The chemical problem at this site is how to cover a strip of aliphatic and aromatic side chains while accommodating the polar and charged groups along its edges. The target is a WXG100-family protein, and the site consists of helical surface and a short connecting loop. Nothing here was measured: the structures and binding effects are all computational predictions.

Target sequence: MWGANVEELRGLGQTLQQKADEIRTTMQNLNSQIQGVPWEGPDAQQFKGSDWPAAQTQLNNVAQTLTDAGQKATQNAQQQEQASNG

Starting binder, a 92-residue minibinder: MSKIVKRLAKQAEKTDNIRKLLAILLVLVAKLLGAKDPEEKAEVKKVAKKVKKKLKKVKKKKKKKKKGDDDDEEEEKMVSAASTIFDIVSEL

Backbone model:
């Protein structure tokens, strides 16, 4: 279904970028707050030293991928609009 | 990967701290994104749903006991955001 109309393509682009922002904001807030939580012991050190940083990287990468996809969907909408008018 | 998911599940059972549960949930969501094997995906998703369910229960119980606490509003926003992130990743 490559022939989605221009309005649908723009909507998809905006939704993808909105979701990326939600991911970034949530990770940023939790990273700040988790540092203040009393959490000690080997399990806590494994989580704070490895699990959490790895998750931040993966989720930030997903957020960037969604941003890029949203920008491409917007660009494709503009190209289809030009083709339809031209 | 099963070993780390079991450890995270046990950590979630030991705590009623909402911020710990949120962080654990987001680590599980990140693991879900990286899972290549359908069996691994199902295992991670199952544990993540369990943590999400507990997170909502703990939040409801805490809200029921407190009145006019500004921290509850921020926590509620983060709980909602984490749930949304899980839903998004589950569809990928």

Binder helix 2 lay along the strip, with A23, L26 and V27 against a patch that included target F47, W52 and L59. Helices 1 and 4 flanked it. Every mutation below is in the binder, and each trial was compared with the working design, meaning the best so far, initially the starting sequence.

Trial 1 was R7→P/K20→H, and predicted binding went down sharply. Binder R7 had formed a salt bridge with target D51, while K20 had lain against the target loop at V37 and W39, hydrogen-bonding to the P38 backbone. The variant could not be placed reliably. Proline removes the charge and can disrupt helix 1, a plausible cause, though histidine may have contributed.

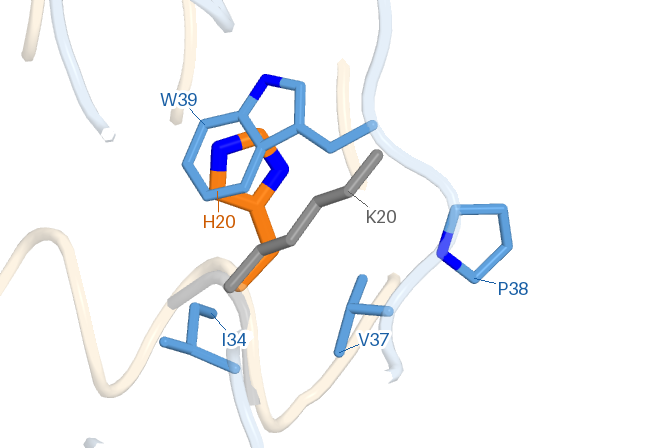
K20→H laid onto the earlier pose near target I34, V37, P38 and W39, with the old side chain gray, the new one orange and target residues blue. Throughout, dashed lines are the polar contacts of just the one model drawn; the text follows the consensus of the predictions, so the two can differ.

Trial 2 tested K20→A/A81→K, by the model's reckoning about as good a binder as the working design. Alanine kept contact with target W39 but gave up V37 and the P38 hydrogen bond. Position 81 only grazed target T26 before and after. The lysine's hydrogen bond therefore looked dispensable, unless K81 somehow compensated.

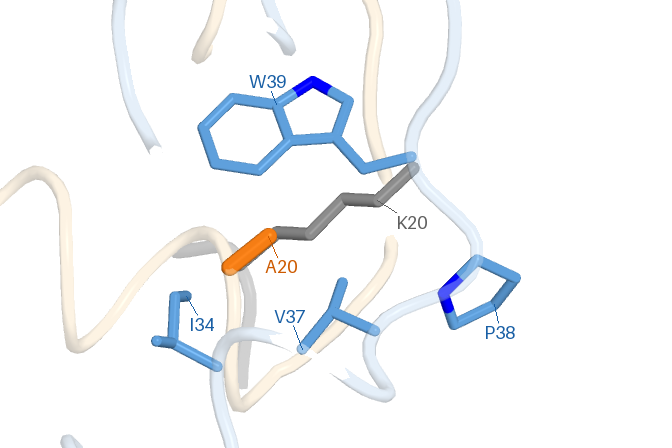
K20→A beside target I34, V37, P38 and W39.

In trial 3, the binder carrying R7→K/K20→Y computationally bound less well than the working design. K7 retained the charge but not the bridge to target D51. Tyrosine hydrogen-bonded to the target P38 backbone, yet the pose shifted and binder I24 left target F47. Either arginine's reach was missed or the ring was awkward beside the loop.

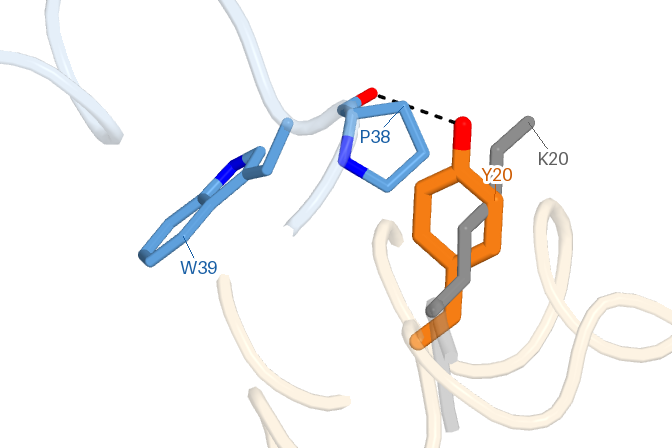
K20→Y near target P38 and W39, with the old binder laid onto the new pose.

Trial 4 put K10→R/R19→L in the binder, likely making it better than the working design. On helix 1, R10 formed a salt bridge with target D43 where lysine had no steady partner. On helix 2, L19 traded arginine's hydrogen bond to target Q33 for packing against L30, Q33 and V37, a largely nonpolar pocket suited to leucine. Either could explain the gain, and both were carried forward.

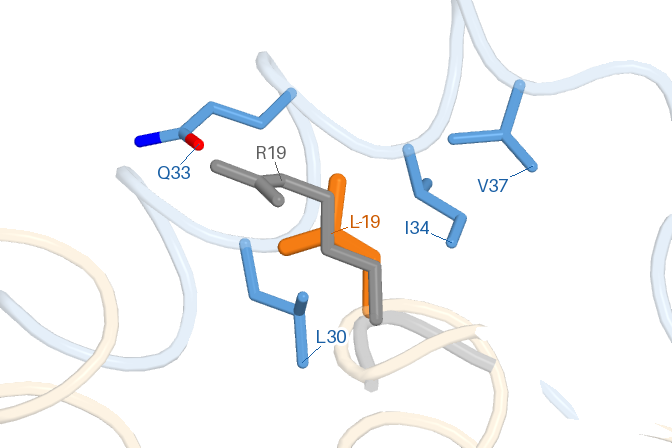
R19→L among target L30, Q33, I34 and V37.

With L8→R/Q11→L in trial 5, the binder was predicted to hold the target far less firmly. No dependable pose emerged. Binder L8 had rested on target F47, and Q11 on D43. Putting a charge against the aromatic ring while replacing a polar neighbor of the aspartate may have mismatched both surfaces.

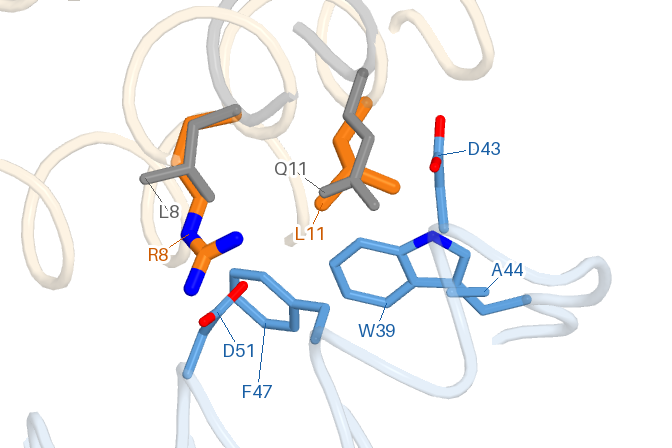
Q11→L and L8→R laid onto the earlier pose near target W39, D43, A44, F47 and D51.

Trial 6 was R10→L/L26→E, and modelled binding dropped steeply. Leucine lost the bridge to target D43. Binder L26 had packed against target W52 and L59, whereas glutamate hydrogen-bonded to target N29 in a different pose. Burying a carboxylate in that hydrophobic patch would be costly, which could explain the rearrangement.

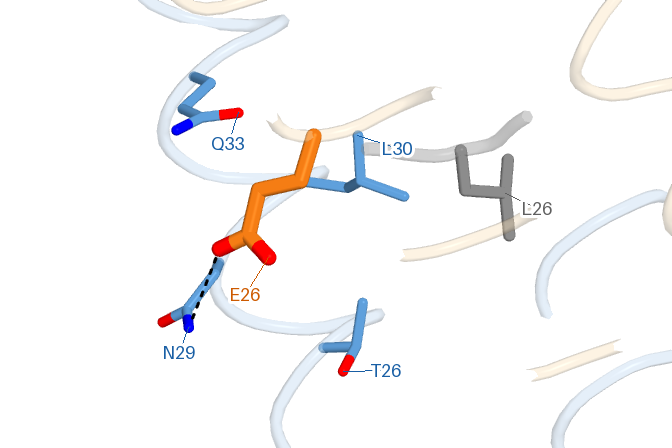
L26→E near target T26, N29, L30 and Q33, with the old binder laid onto the new pose.

Trial 7, L26→I/M78→A, gave a weaker binder than the working design, according to the model. Isoleucine still reached target W52 and L59 and added M27. On helix 4, however, alanine lost methionine's packing against target N29 and L30. That bare flank is the more visible explanation, although isoleucine's branching could also have mattered.

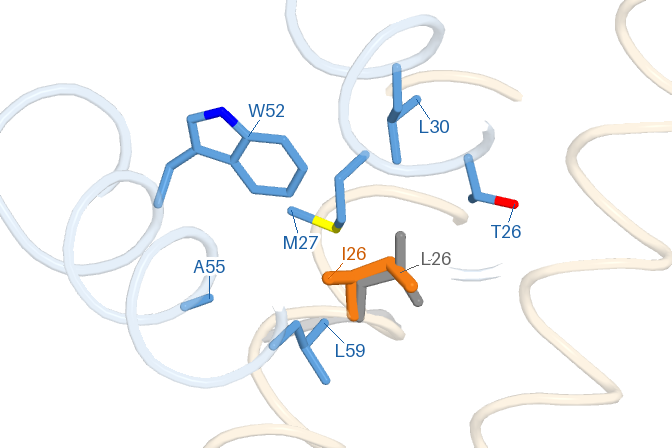
L26→I among target T26, M27, L30, W52, A55 and L59.

In trial 8, A23→L/A30→S compared unfavorably with the working design in computed binding. Leucine added target L30 and I34 to alanine's F47 and W52, while serine lost target L59. The binder's R10 salt bridge and K20 hydrogen bond also disappeared. Extra bulk at the center may have wedged the partners apart at the edges.

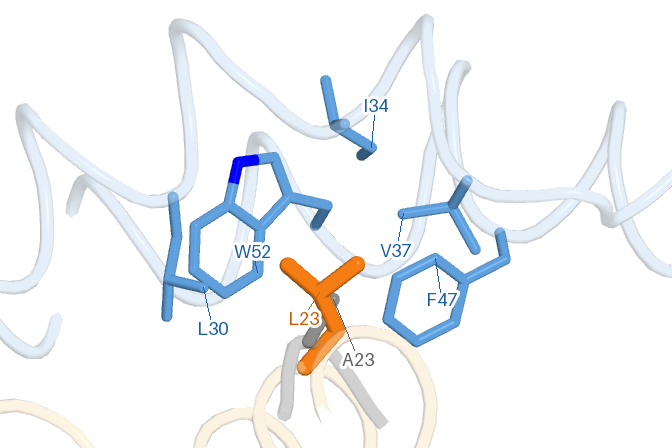
A23→L among target L30, I34, V37, F47 and W52.

Trial 9 introduced K20→Y/L33→I, likely a poorer binder than the working design. Tyrosine lay against target W39 and D43, and isoleucine pressed on Q58, L59 and V62, which leucine had only brushed. The pose shifted, binder R7 swapped target D51 for D43, and binder L8 left F47. Tyrosine at 20 had again accompanied a displacement, though never as the sole mutation.

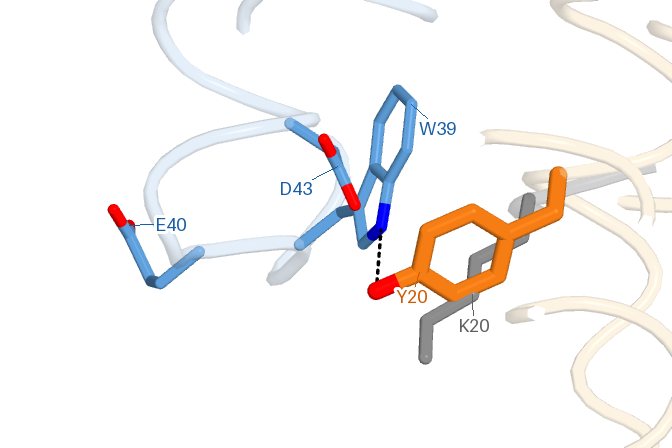
K20→Y near target W39, E40 and D43, with the old binder laid onto the new pose.

With L22→A/A30→S in trial 10, the binder was expected to hold the target about as firmly. A22 still touched target L30, and helix 4 gained contacts with target E22 and T26. Serine kept target A55 and Q58 but not L59. Its tolerance here pointed toward A23→L as the trouble in trial 8.

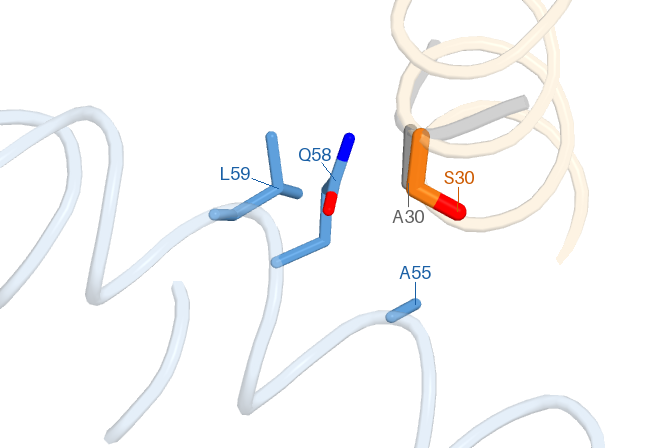
A30→S beside target A55, Q58 and L59.

Trial 11 was Q11→I/L19→T, and predicted binding stayed roughly put. Isoleucine added target W39 to the existing D43 contact. Threonine lost target L30 but hydrogen-bonded to Q33 and packed against I34 and V37, suiting that mixed pocket. Gains and losses may have cancelled. Since position 11 accepted a hydrophobe, L8→R became the stronger suspect in trial 5.

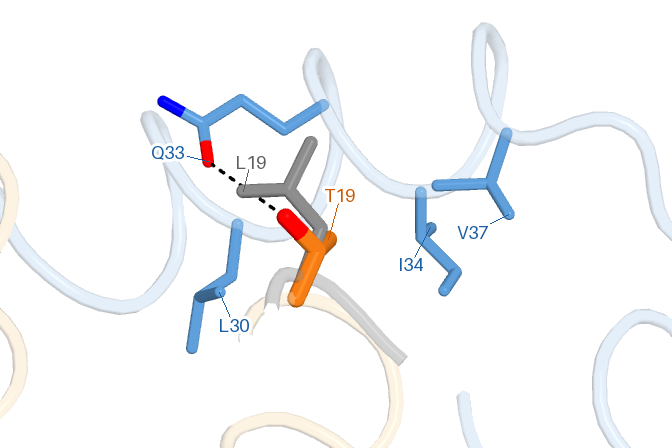
L19→T among target L30, Q33, I34 and V37.

Trial 12 tested Q11→A/V27→T, by the model's estimate a much weaker binder than the working design. Its position on the target was uncertain. Binder V27 had nestled among target F47, D51, W52 and A55, and threonine would put a hydroxyl into that largely nonpolar space. This seems the likelier cause, but shortening Q11 beside target D43 cannot be excluded.

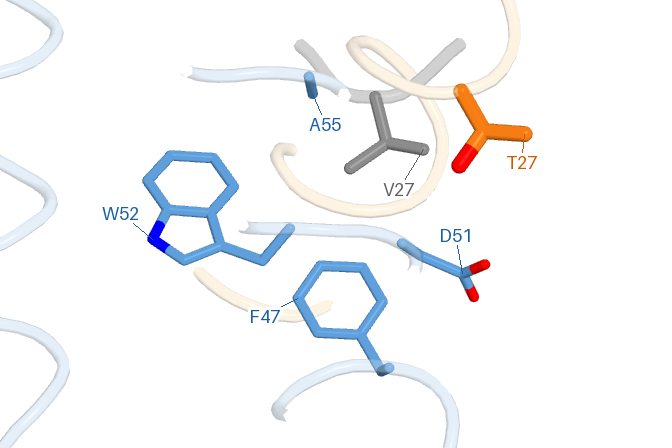
V27→T laid onto the earlier pose among target F47, D51, W52 and A55.

In trial 13, the binder carrying L33→A/K52→E computationally bound better than the working design. Alanine settled against target Q58, where leucine had made only glancing contact. Position 52, on helix 3, had no steady target contact either way. Helix 4 gained packing against target E22 and T26, although binder R10 lost its bridge. Closer seating or reduced repulsion within the lysine-rich binder might be responsible, but the contacts do not settle it. Both mutations were kept.

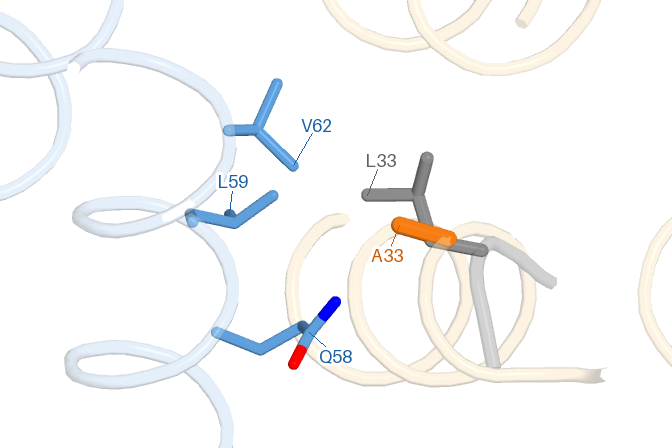
L33→A beside target Q58, L59 and V62.

Trial 14 placed I24→A/I88→L in the binder, likely leaving it far poorer than the working design. Binder I24 had covered target W39 and F47, and alanine held neither. The pose changed, moving residue 88 from target K19 and L66 over to F47. Uncovering the aromatic residues plausibly removed an anchor, though the two effects were not separated.

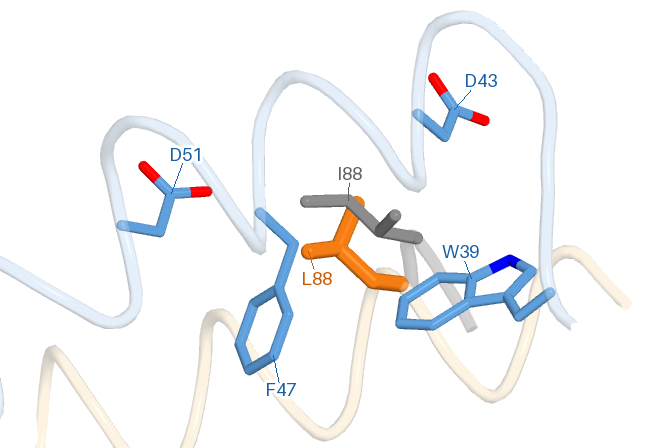
I88→L near target W39, D43, F47 and D51, with the old binder laid onto the new pose.

With L22→Y/A30→S in trial 15, the modelled grip on the target was much weaker. Serine kept alanine's partners, and tyrosine added target T26 to L30. But binder L26 lost target M27 and L59, and binder L19 lost L30. Serine had been tolerated in an earlier background, so the large ring probably obstructed its neighbors' packing.

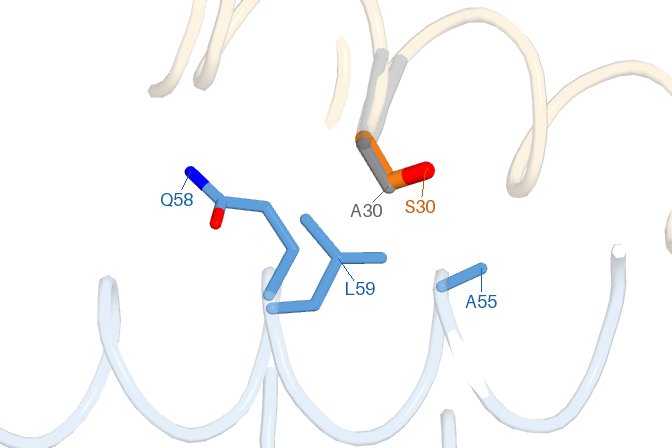
A30→S next to target A55, Q58 and L59.

Trial 16 was L26→A/A30→M, and computed binding fell a long way. Residue 26 exchanged target M27 and L59 for W52, while methionine kept A55 and L59 but lost Q58. Binder L19 and K20 also lost interactions. Moving bulk one turn along helix 2 may have left a hollow at one position and crowded the other.

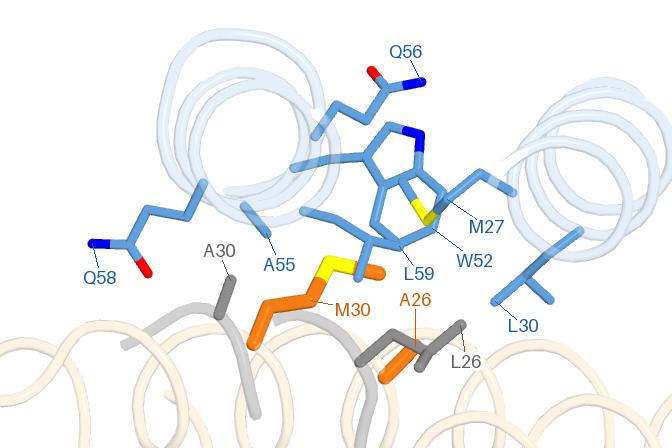
A30→M and L26→A among target M27, L30, W52, A55, Q56, Q58 and L59.

Trial 17, L22→T/I88→T, yielded a stronger binder than the working design in the model. T22 retained target L30, and T88 retained target K19 while dropping L66. No new contact explains the gain. Smaller, more polar side chains may simply suit these edge positions. Both were carried forward.

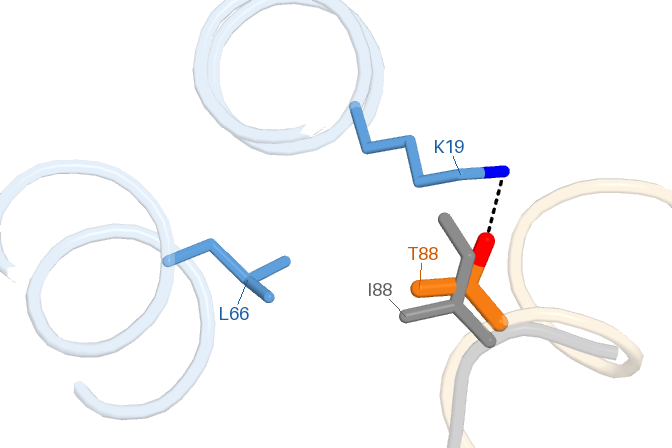
I88→T near target K19 and L66.

In trial 18, K20→I/A33→T bound less favorably than the working design in the calculation. Isoleucine preserved packing against target V37 and W39 but could not hydrogen-bond to P38. Threonine hydrogen-bonded to target Q58 and reached V62. Since losing the P38 bond had been tolerated before, branched side chains may have fitted poorly at either position.

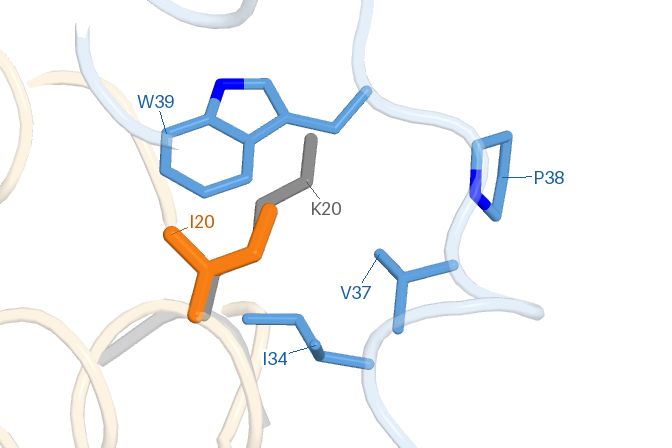
K20→I beside target I34, V37, P38 and W39.

The best design overall came from trial 17 and carried K10→R/R19→L/L22→T/L33→A/K52→E/I88→T. It was predicted to bind far better than the start, with a confidently modelled interface in which the bridge from binder R10 to target D43 was present again.

Final sequence: MSKIVKRLARQAEKTDNILKLTAILLVLVAKLAGAKDPEEKAEVKKVAKKVEKKLKKVKKKKKKKKKGDDDDEEEEKMVSAASTIFDTVSEL

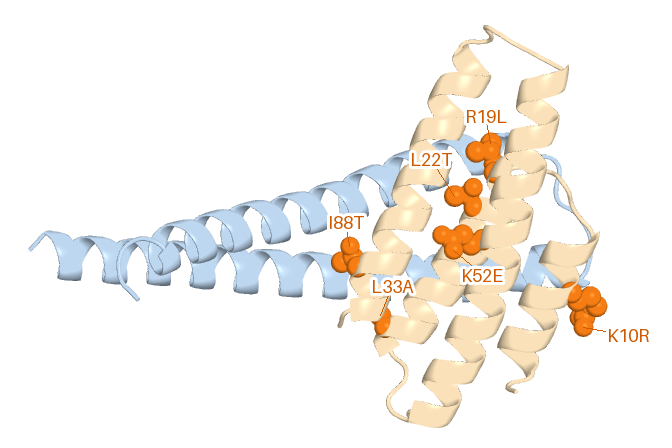
The whole final complex, with the target pale blue, the binder pale orange and side chains that differ from the start as orange spheres.

The predictions favor a snug hydrophobic core, with the caveat that every mutation was tested in a pair. On binder helix 2, that means alanine at 23 against target F47 and W52, isoleucine at 24 on F47, leucine at 26 toward M27 and L59, and valine at 27 among F47, W52 and A55. Binder L8 helps cover target F47, and binder M78 covers target N29 and L30.

Around that core, they favor arginines at binder 7 and 10 facing target D51 and D43, leucine or possibly threonine at 19, and lysine or possibly alanine at 20 beside the loop. Small residues suit binder 22, 30 and 33, with threonine at 88. They argue against charge or hydroxyls in the core, proline in helix 1, aromatic rings at 20 or 22, extra bulk at 23 or 30, and trimming 24, 26 or 78 to alanine.